# Reshaping a nanobody against a Sneathiella UPF0235 protein

A glutamate projects from a strand of the UPF0235 protein CMN55_05465 from Sneathiella, bringing a negative charge to a site otherwise rich in small and hydrophobic side chains. The binder facing it was a 116-residue nanobody. All structures and binding outcomes here were computed, and none was measured.

Target sequence: MTLPVRRGAAGAFLDIRLTPGAAQNRIEEIFMDGDGRVRLKVKVTAIPEKGKANEALVKLLAKSLKCGKGRIEVAAGKLDRNKTVLVLGDPAETEIDIKKWLETV

Starting nanobody: QVQLVESGGGLVRTGGSLRLSCAASGSNSNIVIAKWYRQAPGLQREWIATIYSQGRVDYASSVEGRFTGSRENEETVYLYLNNLEPEDTAVYYCEVLIFEENRFYWGQGTQVTVSS

Predicted structure:
């Protein structure tokens, strides 16, 4: 199964399925969606109002990746459960770092 | 292919204000990050602001407090220039990362001229 990460011009893209309003903030498993795309399942307790879920996602990812929140942007799907996150940095190094990180979650 | 359209430049008196815009056109042209630069005659291009996907904006110290960046939507960003001084005279450029293309694009620039 391919990984939900790919190199971008400004870092690496990470494909996410976000579940807001969950009981806990958790980074869960990688799965293949019905559209054939591979995504990382993430749950946040924040409700899906006015970017609160997106802010919680960024905070959770930054904590897990041990990087500043300023490195993480919601690049696509701001109003959708299926999101693409951009982790800013050197494209090649960041892609490698994310792949290694995915082994730990 | 994506095309960027910069607009809003012009001639304004000291203390005046302008709104610059940078709009991506073409099918599915979503701006992830937009950077504003300016270049005065004989000087190097100067970074002045970065507008991020969630609307956060970083500013160069030279313009902080006077300029405001904002995001209109996925395809359009603005730079509000307030309390303009003659030293702000320059060609203003935007550079954007387009999600669908995974590439940076530059605009052609818009001239801002501040008279005393």

Numbering is sequential along each chain, with no antibody scheme applied. In the starting model, the nanobody's CDR2 lay along the target strand bearing that glutamate, E73, while CDR3 covered the target's F13 and G8–A10 loop. Each mutant was compared with the template, the best design up to that point.

## Y52D

For this binder, Y52D was predicted to be binding-neutral. The CDR2 tyrosine had rested against the target's E73 and L88, whereas aspartate put a like charge near E73. The binder's R56 lost its salt bridge to E73, but its I33 picked up both of the tyrosine's partners, perhaps compensating. The template stayed.

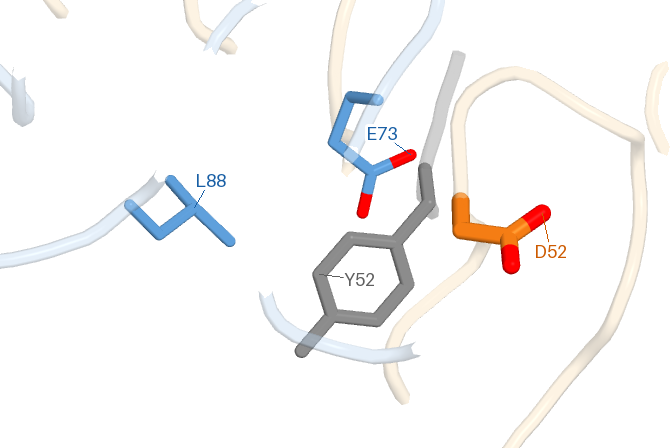
Y52D beside the target's E73 and L88, with the old side chain gray, the new one orange and target residues blue. In every panel, a dashed line is a polar contact in that particular model; the text goes by what most predictions agree on, which may be fewer bonds.

## N102E

N102E presumably made the binder inferior to the template. In CDR3, asparagine had touched the target's G8 and F13 and hydrogen-bonded to the backbone of A9. The longer glutamate kept F13 and formed a salt bridge with the target's R6, but left the loop, apparently a poor exchange.

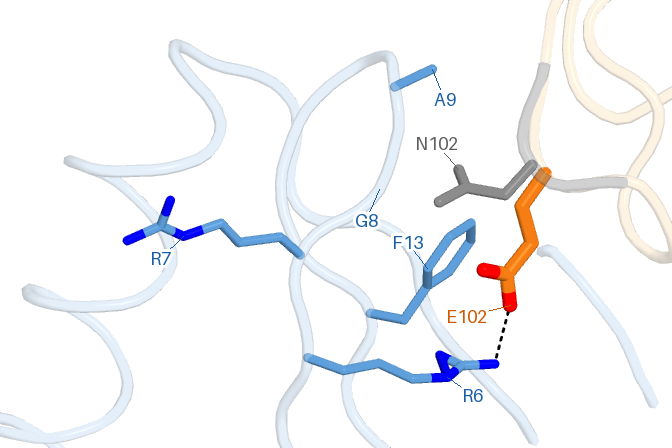
N102E with the target's R6, G8, A9 and F13.

## Y52H

The computed verdict on Y52H was beneficial. Histidine gave up the target's L88 but hydrogen-bonded to E73, and the binder's V32 and S53 gained contact with the same strand. A smaller ring may have let CDR2 settle closer, even though the binder's R56 lost its bonds to the target's G70 and E73. This mutant became the template.

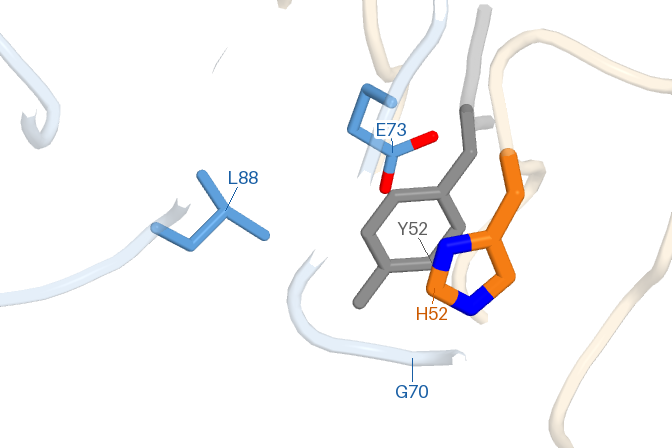
Y52H near the target's G70, E73 and L88.

## S53D

Once S53D was made, the modelled interaction was severely undermined. This CDR2 serine had hydrogen-bonded to the target's E73 side chain and V74 backbone, and had made backbone bonds with E73 and K78. Aspartate lost the side-chain bond to E73 and the link to K78. It also set a carboxylate, normally unable to donate a hydrogen bond, beside the glutamate's negative charge.

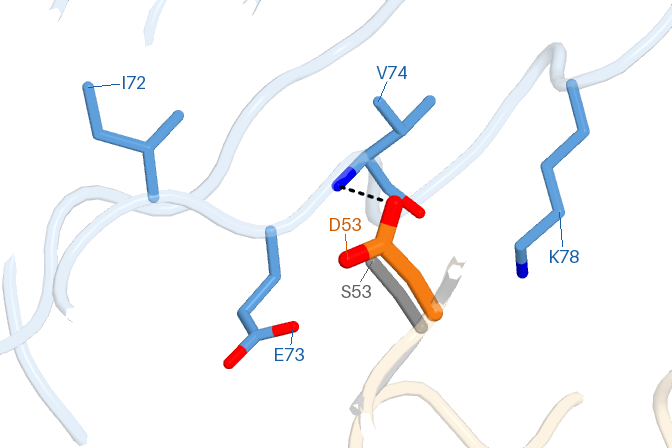
S53D against the target's E73, V74 and K78.

## V32Y

Against the target, V32Y was predicted to perform far worse than the template. The CDR1 valine had nestled against the target's E73 and A75. The mutant could not be placed reliably, so its contacts are unknown, but a tyrosine ring may simply be too large here.

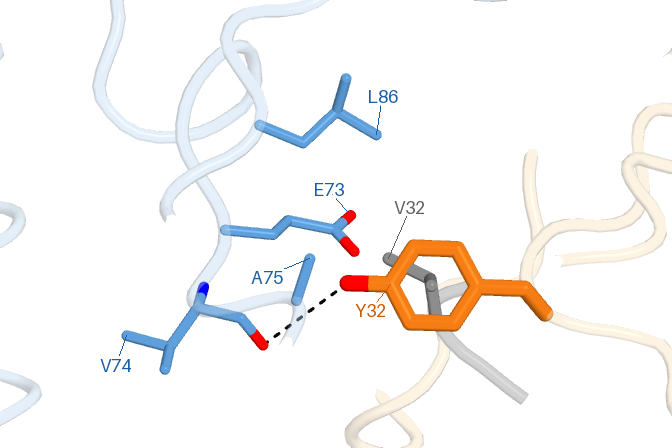
V32Y by the target's E73, A75 and L86.

## S53L

The S53L mutant, set against the template, was a much weaker predicted binder. No trustworthy binding geometry emerged. Leucine adds bulk and has no hydroxyl, so it probably could not reproduce the serine's close, polar fit to the target's E73 and V74.

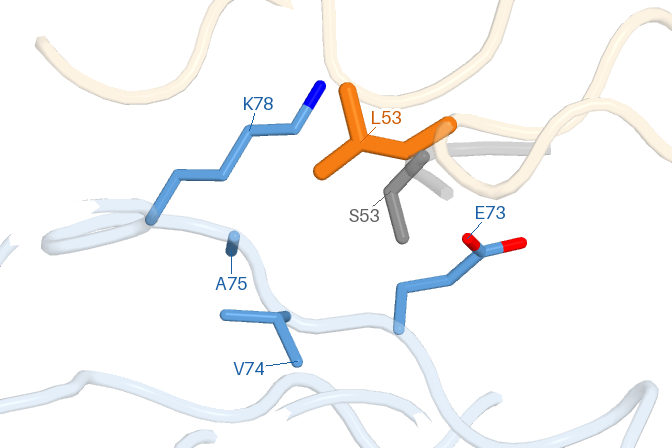
S53L alongside the target's E73, V74 and K78.

## I33N

I33N greatly hindered binding in the model. The CDR1 isoleucine had touched the target's E73, and asparagine kept that contact while adding a hydrogen bond. The binder's H52 and R56 also gained contacts, with the target's G70 and K69 respectively. These gains do not explain the result, though isoleucine may help support the nanobody's own loops.

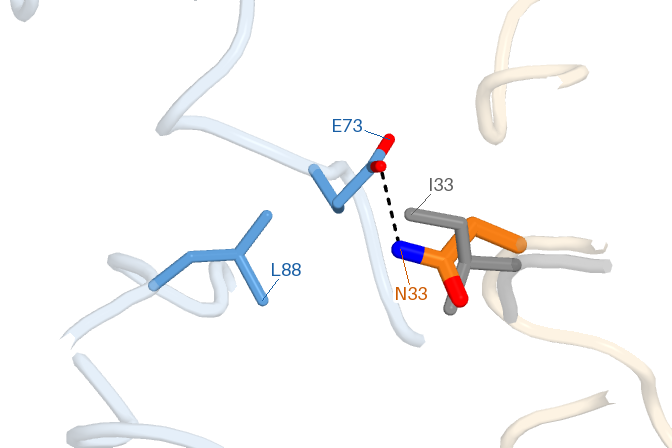
I33N near the target's E73 and L88.

## N102D

N102D presumably made the binder superior to the template. Aspartate made the same contacts as asparagine, lying against the target's G8, A9 and F13 and hydrogen-bonding to the A9 backbone. The contacts therefore leave the gain unexplained. Possibly a negative charge suited this arginine-bearing stretch of the target, provided the shape was kept. The change was carried forward with H52.

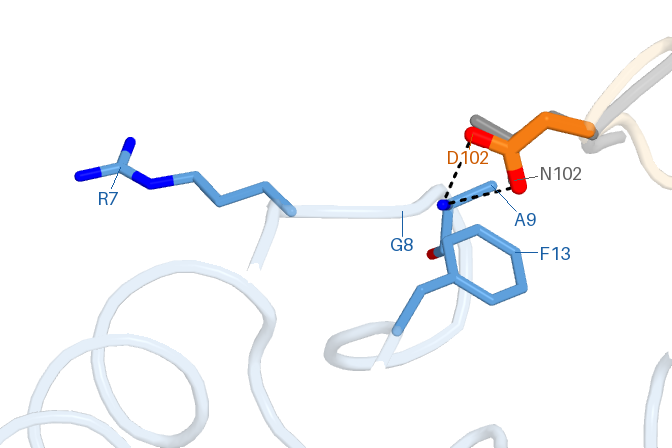
N102D at the target's R7, G8, A9 and F13.

## D102E

The computed verdict on D102E was strongly detrimental. Glutamate again formed a salt bridge with the target's R6 and stayed on F13, but lost G8, A9 and the backbone hydrogen bond. With the charge unchanged, the extra methylene was the likely culprit.

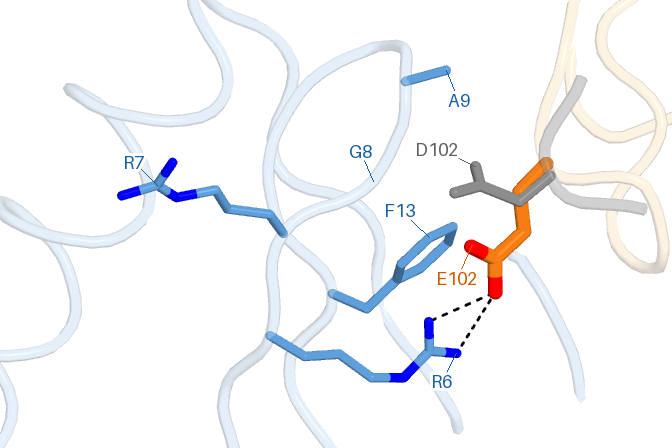
D102E with the target's R6, G8, A9 and F13.

## S53H

With S53H in place, the predicted interaction was badly weakened. Histidine retained the backbone-mediated bonds to the target's E73 and V74, but lost the side-chain bond to E73 and the link to K78. The binder's V32 also slipped off E73, suggesting that the ring held the two surfaces apart.

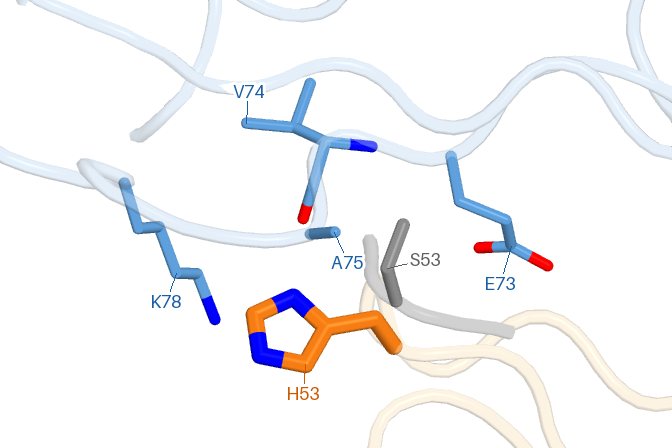
S53H beside the target's E73, V74 and K78.

## D102T

D102T performed far worse than the template in the calculation, which found no dependable placement for the mutant. Threonine is uncharged and branches close to the backbone, so it may have been unable to meet the target's G8 and A9 as aspartate did.

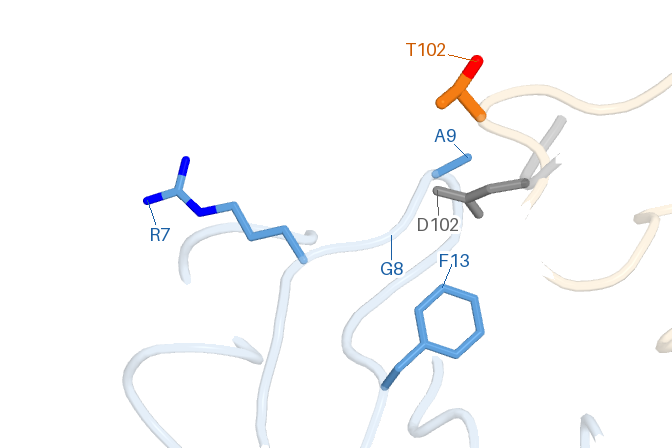
D102T, laid onto the earlier design's pose, with the target's G8, A9 and F13.

## Q54L

Set against the template, Q54L was a stronger predicted binder. The CDR2 glutamine had touched only the target's V74. Leucine kept that contact and extended to the target's K78 and its helical N54 and E55. It probably suited a patch formed by the valine and the aliphatic parts of those polar residues. L54 joined H52 and D102 in the template.

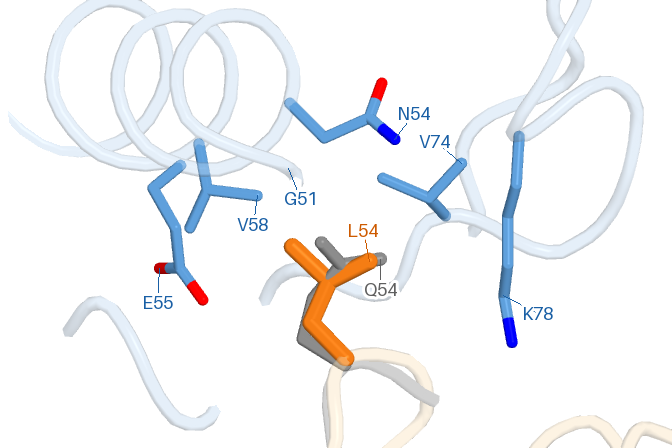
Q54L among the target's N54, E55, V74 and K78.

## D102Y

For this binder, D102Y was predicted to hinder binding severely. Tyrosine hydrogen-bonded to the target's R6 and touched F13, but lost the aspartate's hold on G8 and A9. The binder's F104 came off A9 too. As with glutamate, reaching the arginine seemed not to repay leaving the loop.

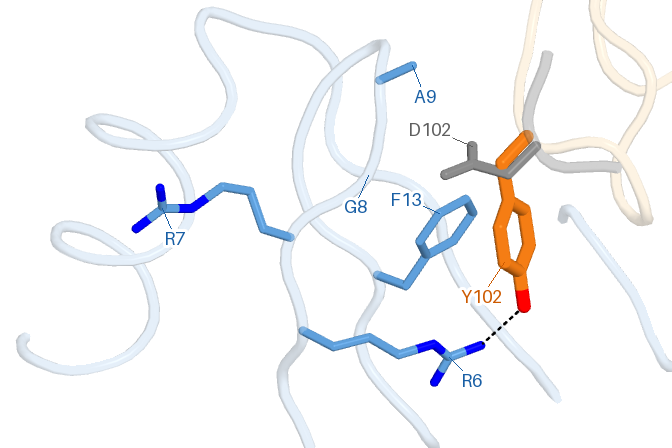
D102Y near the target's R6, G8, A9 and F13.

## L54T

L54T presumably left the binder inferior to the template. Threonine still met the target's N54 and E55 but no longer reached V74 or K78, and the binder's S53 lost its backbone bond to K78. The shorter, more polar side chain apparently could not span helix and strand.

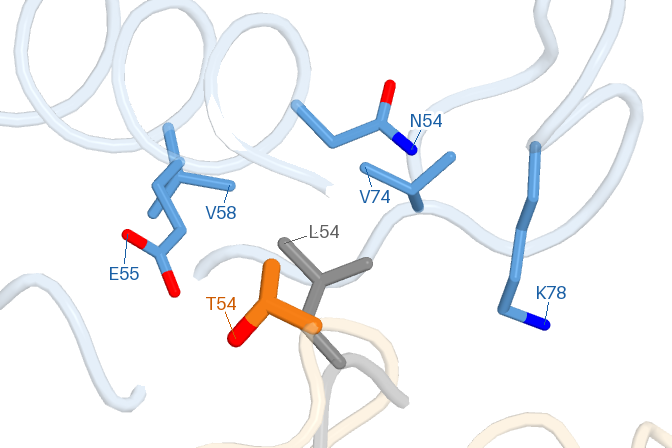
L54T with the target's N54, E55, V74 and K78.

## S53W

The model judged S53W highly detrimental. Tryptophan kept the backbone-mediated bonds to the target's E73 and V74, but lost the serine's bonds to the E73 side chain and K78. The binder's L54 also parted from V74 and K78, so the indole's bulk seemed to disturb its neighbor as well.

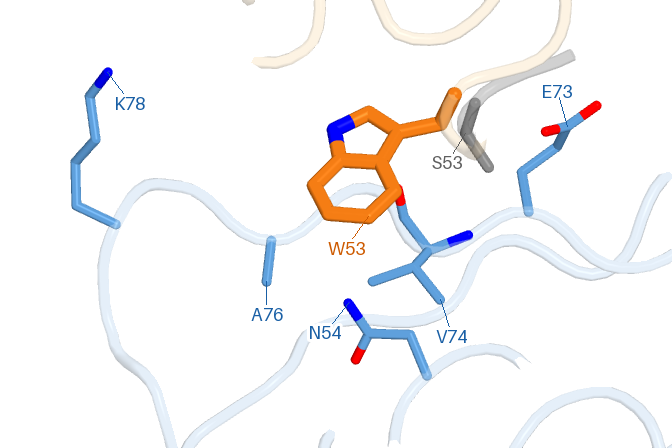
S53W against the target's E73, V74 and K78.

## H52N

After H52N, the predicted interaction was preserved at about the template's level. Asparagine only grazed the target's E73, where histidine had made a hydrogen bond, and the binder's I33 gained contact with E73. That bond was thus probably not essential, and histidine's advantage over tyrosine may have owed more to compactness without a negative charge. H52 was retained.

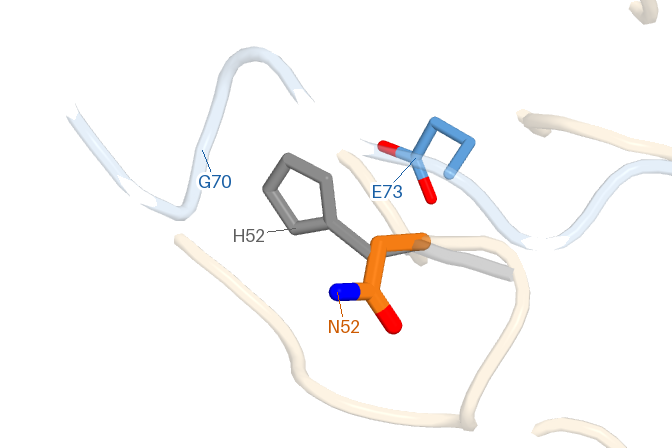
H52N near the target's G70 and E73.

## S53D alongside L54

On this template, S53D was computed to perform far worse than serine. Aspartate now formed a salt bridge with the target's K78, but again lost the side-chain bond to E73 and the backbone bond to K78. The binder's L54 also lost touch with that lysine. The new charge pair apparently could not replace the serine's fit.

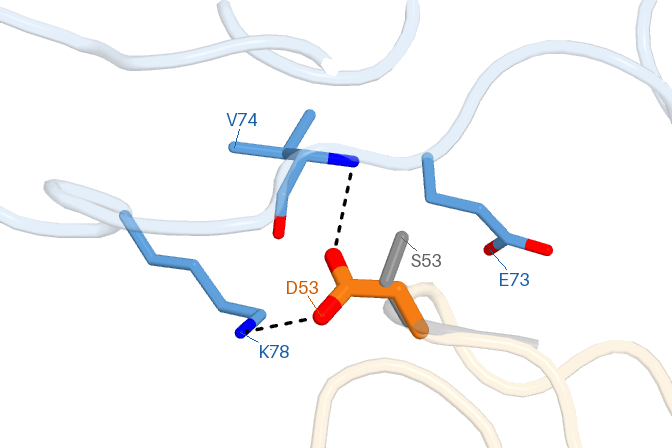
S53D with the target's E73, V74 and K78.

## The resulting design and what the target wants

The best design was Y52H+Q54L+N102D, predicted to bind far better than the starting nanobody and with a confidently modelled interface.

Final nanobody: QVQLVESGGGLVRTGGSLRLSCAASGSNSNIVIAKWYRQAPGLQREWIATIHSLGRVDYASSVEGRFTGSRENEETVYLYLNNLEPEDTAVYYCEVLIFEEDRFYWGQGTQVTVSS

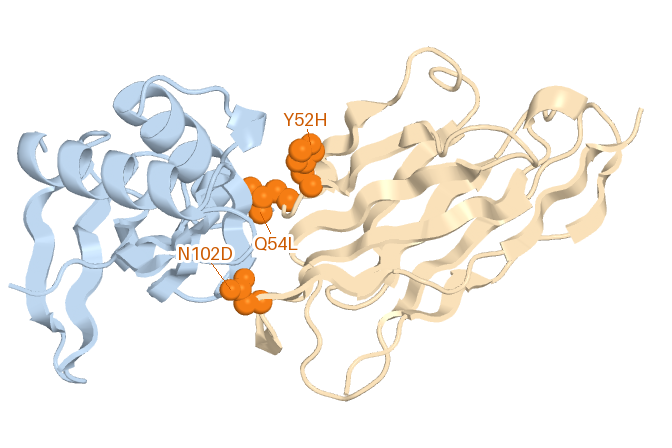
The whole final complex, with the target pale blue, the binder pale orange and the side chains that differ from the start as orange spheres.

Along the target's E73–A75 strand, the predictions favored a close fit built around the binder's S53, a small hydrogen-bond donor for which no tested replacement worked. They favored a compact, neutral polar residue at binder position 52, histidine or asparagine, and leucine at 54 to span the target's helix and strand. In CDR1, V32 and I33 were best kept, although each faced only one alternative.

At the target's G8–A9 loop, the predictions preferred aspartate at binder position 102, followed by asparagine, both shaped to bond with the backbone. The binder's F99 and F104 covered the target's nearby hydrophobic surface, and its framework E74 paired with the target's K78, but these were never varied.

The predictions argued against bulk at binder positions 32 and 53, an acid at 53, asparagine at 33, and threonine at 54 or 102. They also disfavored long side chains at 102 that reached the target's R6 at the expense of the loop. On this surface, they favored keeping a snug fit to the target's backbone over adding a salt bridge.